User: How does a binder grip a site where aromatic rings, which favor greasy partners, lie among acids and histidines that need polar ones? My target is a NIPSNAP domain-containing protein from Bacteroidota, and my binder is a nanobody.

Target: MRKIITLLTVLLVSSLVMGQNQERLSVHFFDVPQNLESEFLKFNSEVNKTLENAGYGKNFYKLYRVKNSDQEKTLRYFQISSYTSDKHYEMTHDVGKEYEDLWNEMWDSEIGKKVWTFDNKTHIYRKVFRVEN

Starting nanobody: EVQLVESGGGLVQAGGSLRLSCAASGSIVSLSLMGWYRQAPGKQRVVVASIRRSGSTEYSNSVKGRFTISRDNAKNTVYLQMNSLKPEDTAVYYCWLARTIDLQYWGQGTQVTVSS

A model of the two together, with the target as the first chain:
């Protein structure tokens, strides 16, 4: 108990520059090939259902299609999810076996290989914090 | 909480081999995607290889045919066998794990130095 609290305190001190309960977003941009759009949308809907069933509300991963046609061969999507605390973030990523199975299956799928990439180009992930002004 | 501990780095002559290991510990029941990134001095961290729970793999073009990633799901451990090493492979190598794209864990890194 004390050792766990000490480790959490060190992590929380690093986070306190940004605020322990500060609103934050996970922000994703995706380049989605047109032939994979249906599979991409289906995955987002299925994972959202697991979060809804766990009590985190509908459309936890909010997905937007970029309106202007600056995309000739791919569709650009923007996804956000919002968190009120580090605890909220952790709990919404630990919602059970169905959630984990969906992600495991996705990683082996065409969208896992071609859309949910790690190249920071066709898929860009940023964690952002609200700025007070 | 997940911890990733890398081992196997060091100094090796060009043309030589090294094998990196990364043990994952913590409350993760099923590891989805594991892999290796590297960061050379003055450059950004880039993907080297990744491996899925199924055993399916992907490699950056710069390492294909020379590096092999493997995993032991029973031990929650991922390995990177690096053959035919070049000075350009000199970098800090980071073990990496994702359950979802926005829940990622990083190791502390292990130095690999390839001398000519």
């Amino acid at each position: 108990m004390r050792k766990i609290i000490t480790l959490l305190t060190v992590l929380l001190v690093s986070s306190l520059v940004m605020g322990q309960n500060q609103e934050r977003l996970s922000v994703h941009f995706f380049d989605v090939p047109q032939n994979l759009e249906s599979e991409f949308l289906k995955f987002n809907s299925e994972v959202n259902k697991t979060l809804e069933n766990a009590g985190y509300g509908k459309n936890f991963y909010k997905l937007y299609r970029v309106k202007n046609s600056d995309q000739e061969k791919t569709l650009r999507y923007f996804q956000i999810s919002s968190y009120t605390s580090d605890k909220h973030y952790e709990m919404t990523h630990d919602v059970g076996k169905e959630y984990e199975d969906l992600w495991n299956e996705m990683w082996d799928s065409e969208i896992g290989k071609k859309v949910w990439t790690f190249d920071n180009k066709t898929h860009i992930y940023r964690k952002v914090f609200r700025v007070e002004n | 909480e997940v911890q990733l501990v890398e081992s196997g780095g060091g100094l090796v002559q060009a043309g030589g081999s090294l094998r990196l290991s990364c043990a994952a510990s913590g409350s993760i029941v099923s590891l989805s995607l594991m892999g290796w990134y590297r960061q050379a001095p003055g450059k950004q961290r880039v993907v080297v290889a990744s491996i899925r729970r199924s055993g399916s793999t992907e490699y950056s073009n710069s390492v294909k045919g020379r590096f092999t990633i493997s995993r032991d799901n029973a031990k929650n451990t991922v390995y990177l066998q690096m053959n035919s090493l070049k000075p350009e492979d000199t970098a800090v190598y980071y073990c990496w794990l994702a359950r979802t794209i926005d829940l990622q864990y990083w190791g502390q890194g292990t130095q690999v130095t390839v001398s000519s």

Reply: It has to cover the rings without stranding the polar groups. All structures and binding effects here come from computation, not measurement. Numbering is sequential along each chain, not by an antibody scheme, and each trial is compared with the template, the best design so far.

User: Does S56->D + D102->P make the nanobody less effective at binding?

Reply: Yes, it is predicted to be far less effective. In CDR2, S56 only grazes target D108 and K113, while D102 in CDR3 hydrogen-bonds to target H93 and, through backbone, Y89. The variant cannot be placed reliably. Proline may disrupt those bonds, or the new acid may repel D108, but this trial cannot separate them.

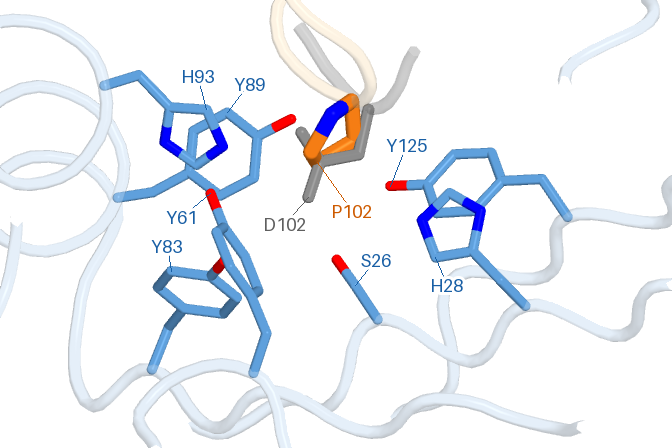
D102->P, old side chain gray and new orange, with target residues including Y89, H93 and Y125 in blue. The close-ups each come from a single predicted structure, whose polar contacts are dashed; only those that persist from model to model count as bonds in the text.

User: Is the V29->Y variant a tighter or looser binder than the template?

Reply: Neither; predicted affinity is about the same. Neither side chain at this CDR1 position keeps a steady contact with the target, and the template stays.

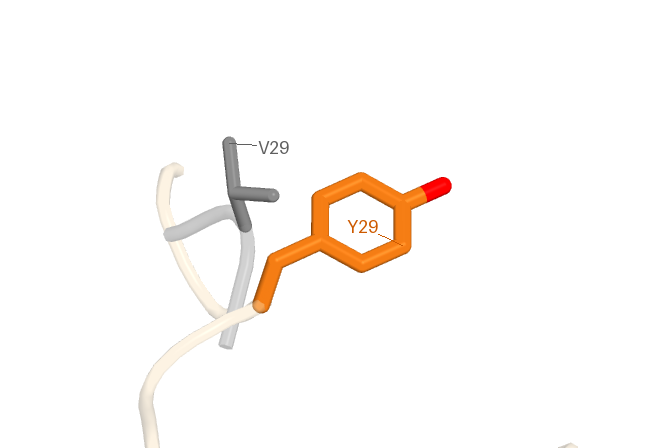
V29->Y, with no target residue near enough to draw.

User: Does S54->A impair binding?

Reply: Yes, modelled binding is impaired. S54 in CDR2 hydrogen-bonds to target D108, which alanine merely brushes. The hydroxyl probably matters as a donor to that acid, and serine stays.

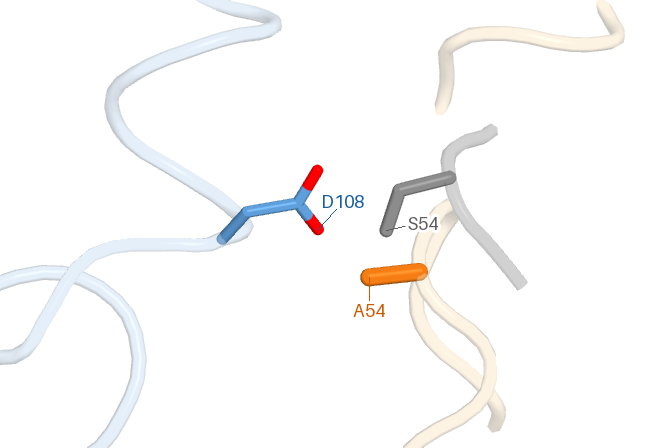
S54->A beside target D108.

User: Should D102->E keep, gain or lose binding?

Reply: It is expected to gain binding. Glutamate keeps the hydrogen bonds to target H93 and Y89 and adds bonds to S26 and H28 on a target strand. Its extra methylene seems to bring the carboxylate within reach of them. Binder Q104 also settles against target F118. This becomes the template.

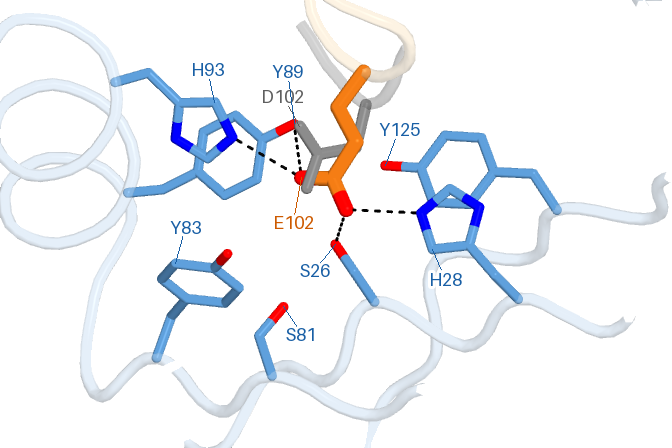
D102->E among target S26, H28, Y89, H93 and Y125.

User: Predict the effect of R52->E + L103->P on complex formation.

Reply: It is predicted to be strongly disfavored. In the template, R52 in CDR2 bonds to the backbone of target W107 and lies against W107, D108 and K113; L103 in CDR3 rests on target H93. No dependable arrangement emerges for the variant. An acid beside D108 or a proline constraining CDR3 could each be responsible, and neither is kept.

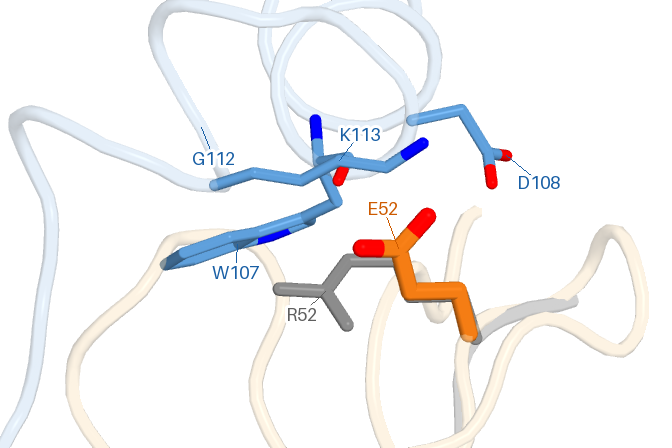
R52->E laid onto the earlier design's pose, near target W107, D108 and K113.

User: Does E102->M make the binder less effective?

Reply: Yes, far less effective in the prediction, with no trustworthy placement on the target. Methionine is long and flexible but cannot replace the carboxylate's hydrogen bonds to target S26, H28 and H93. Length alone appears insufficient, and E102 stays.

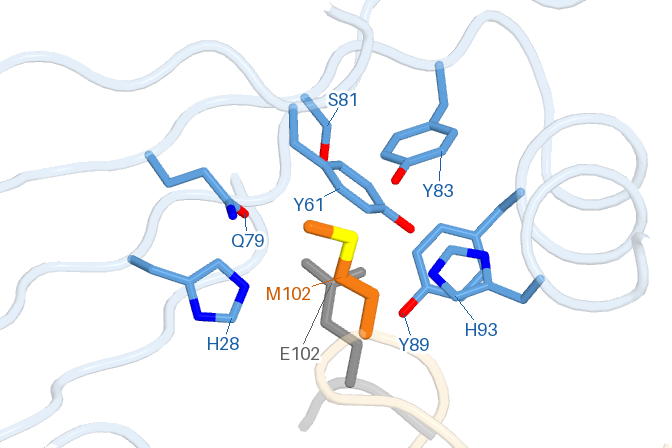
E102->M among target H28, Y83, Y89 and H93.

User: Is T100->F tighter or looser?

Reply: Looser, as modelled. T100 in CDR3 sits against target Y99 and W103, and phenylalanine additionally reaches H93 and E100. However, binder R52 and S54 lose contacts with target D108, and binder R99 loses a backbone hydrogen bond to target W107. The ring may shift the nanobody out of position, and threonine is retained.

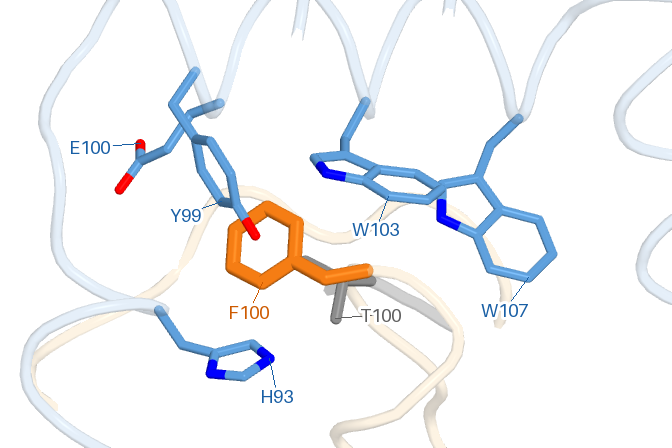
T100->F near target H93, Y99, E100 and W103.

User: Does S32->G impair binding?

Reply: No, it improves predicted binding. In the current template, S32 in CDR1 only skims target N104. Glycine makes a backbone hydrogen bond to it, and binder A98 gains one to target W107. Removing the side chain plausibly lets the main chain approach the helix. G32 is carried forward.

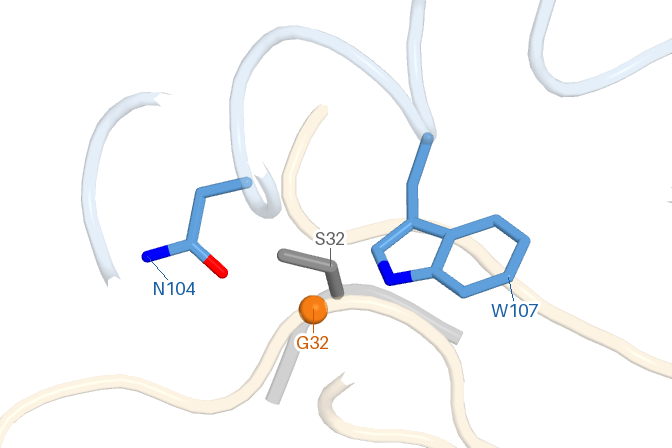
S32->G beside target N104 and W107.

User: Is I28->F + V29->Y expected to keep, gain or lose binding?

Reply: It is expected to gain, and both join the template. Neither CDR1 position had a lasting contact. Now Y29 lies against target G96, K97 and E100, with a backbone hydrogen bond to E100, which F28 just grazes. Binder S30 gains a backbone bond to E100 too, and binder E102 a hydrogen bond to target Y89. Since V29->Y alone was neutral earlier, tyrosine may need F28, G32 or both to position it.

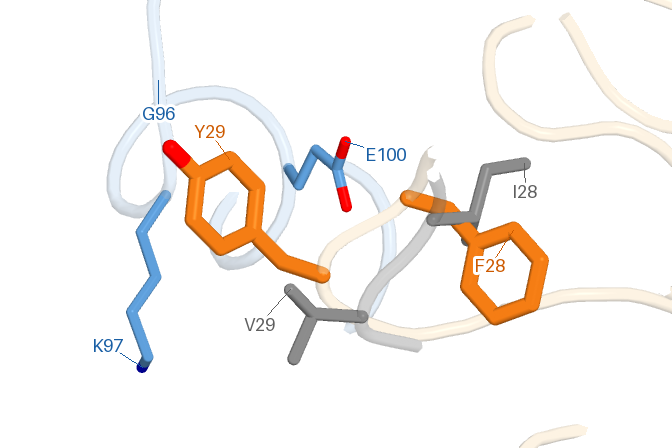
I28->F + V29->Y near target G96, K97 and E100.

User: What does R53->K do to complex formation?

Reply: It is predicted to leave it essentially unaffected. Arginine at this CDR2 position lightly touches target N104 and D108, while lysine rests on N104. Both are long and positive, and apparently interchangeable here. The template keeps R53.

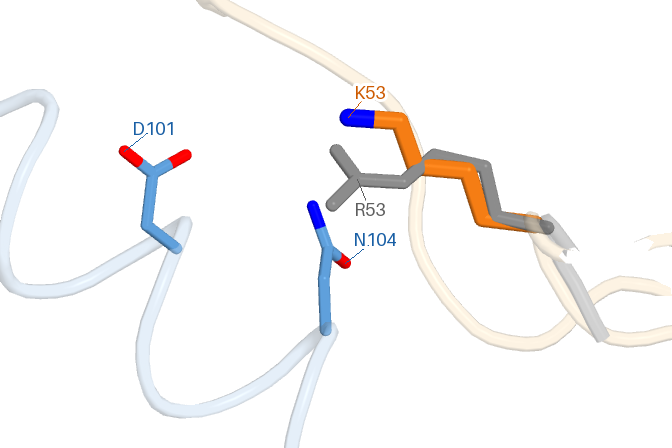
R53->K near target D101 and N104.

User: Does S30->G render the binder less effective?

Reply: No, it is computed to be about equally effective. S30 in CDR1 has a backbone hydrogen bond to target E100 and another bond to N104; glycine hardly meets either. Binder S54 gains a backbone bond to target D108, which might compensate. S30 stays.

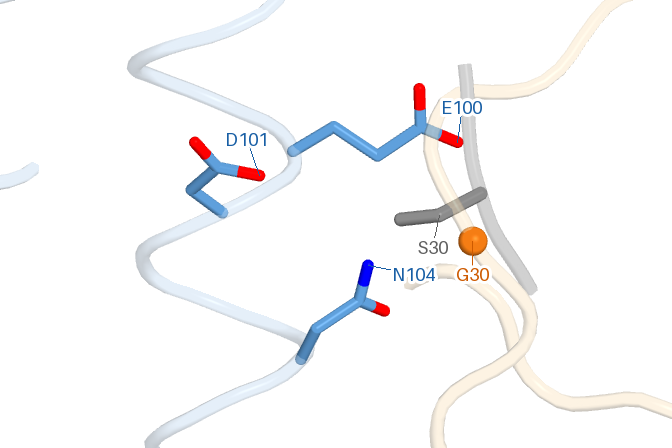
S30->G near target E100, D101 and N104.

User: Does L31->I + L103->F bind more tightly or more loosely?

Reply: More loosely, by prediction, so neither is kept. Position 31 in CDR1 grazes target N104 either way. F103 extends leucine's contact with target H93 to Y89 and E90, and binder R99 gains a salt bridge to target D94, but binder A98 comes off target F118. These contacts do not clearly explain the loss or single out either mutation.

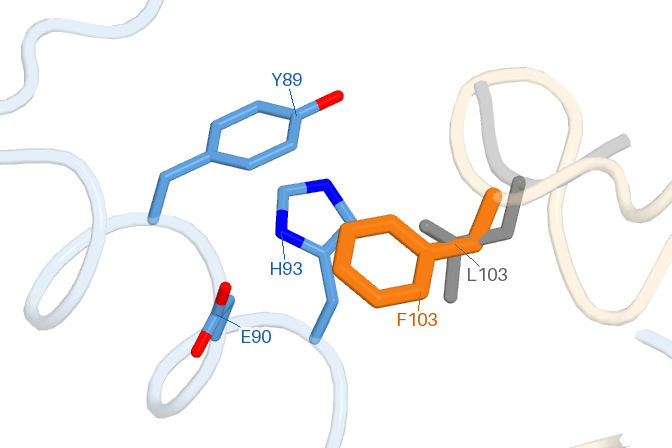
L103->F beside target Y89, E90 and H93.

User: Does E102->D impair binding in this template?

Reply: Yes, predicted binding is impaired. E102 now hydrogen-bonds to target S26, H28, Y89, H93 and Y125. Aspartate keeps S26, H28 and Y125, but loses the bond to H93 and holds Y89 only through backbone. The shorter acid seems unable to span the pocket, and glutamate remains.

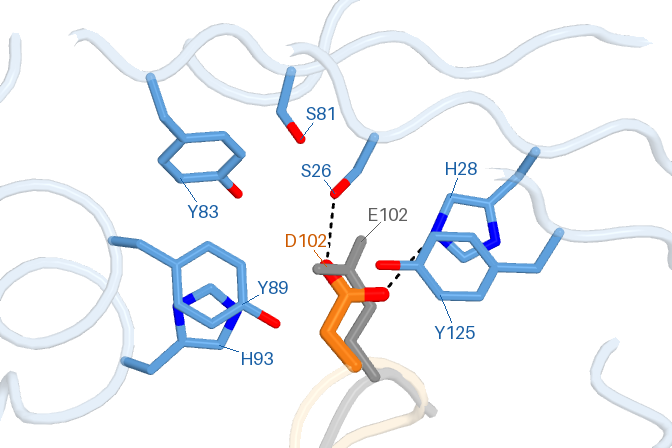
E102->D among target S26, H28, Y89, H93 and Y125.

User: Would E102->Y keep, gain or lose binding?

Reply: It is expected to lose binding and is not adopted. Tyrosine contacts target H28, Y61, H93 and W103 and hydrogen-bonds to Q79, but of glutamate's bonding partners it keeps only Y89, through backbone. Binder L33 leaves target F118, and binder E1 nears the like-charged target E90. Broader packing apparently cannot repay the lost polar network.

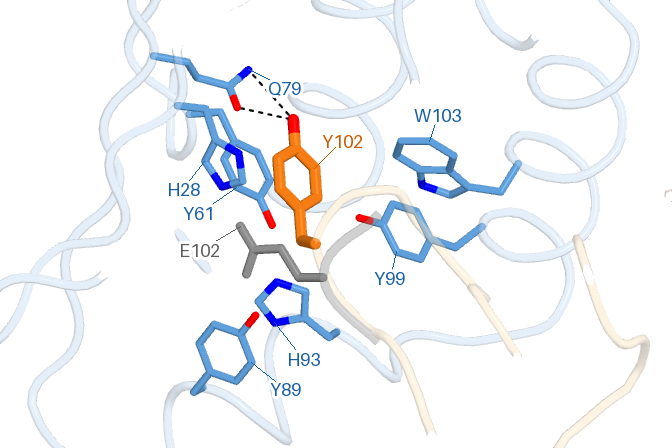
E102->Y among target H28, Y61, Q79, H93 and W103.

User: Predict how R53->K + L103->H affects complex formation.

Reply: It is predicted to change little, so the template stands. K53 again rests on target N104. H103 keeps the contact with target H93 and hydrogen-bonds to E90. Binder E102 gains packing against target Y89, while binder R99 loses its backbone bond to target W107, so gains and losses may cancel.

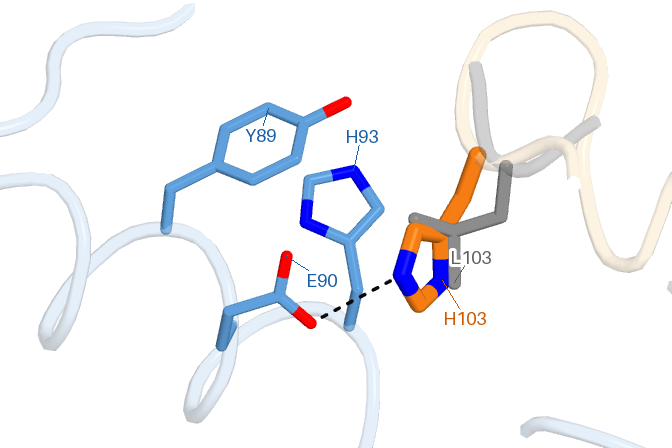
L103->H beside target Y89, E90 and H93.

User: Which design is best overall?

Reply: The one carrying I28->F + V29->Y + S32->G + D102->E, predicted to bind far better than the starting nanobody.

Final nanobody: EVQLVESGGGLVQAGGSLRLSCAASGSFYSLGLMGWYRQAPGKQRVVVASIRRSGSTEYSNSVKGRFTISRDNAKNTVYLQMNSLKPEDTAVYYCWLARTIELQYWGQGTQVTVSS

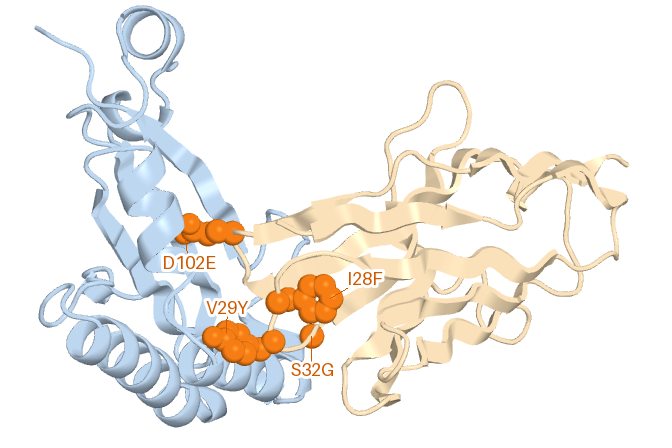
The final complex, target pale blue and binder pale orange, with side chains that differ from the start as orange spheres.

User: What does this target want from a binder?

Reply: The predictions favor glutamate at binder position 102, reaching target S26, H28, Y89, H93 and Y125. Nearby, binder I101, L33, W96 and A98 cover an aromatic patch around target W107 and F118, though no trial varies them. Along the target's helical face, they favor compact T100, glycine at 32, F28 together with Y29, and a hydroxyl at 54 for target D108. Binder R52 lies by that same acid, and R99 pairs with target E100. Lysine at 53, alone or with histidine at 103, and glycine at 30 are tolerated.

They disfavor a shorter acid, methionine or tyrosine at 102, phenylalanine at 100 and alanine at 54. Both pairings of a CDR2 acid with a CDR3 proline fare far worse, and L31->I + L103->F worse. Extra contact from a larger side chain is a poor guide when other parts of the interface let go.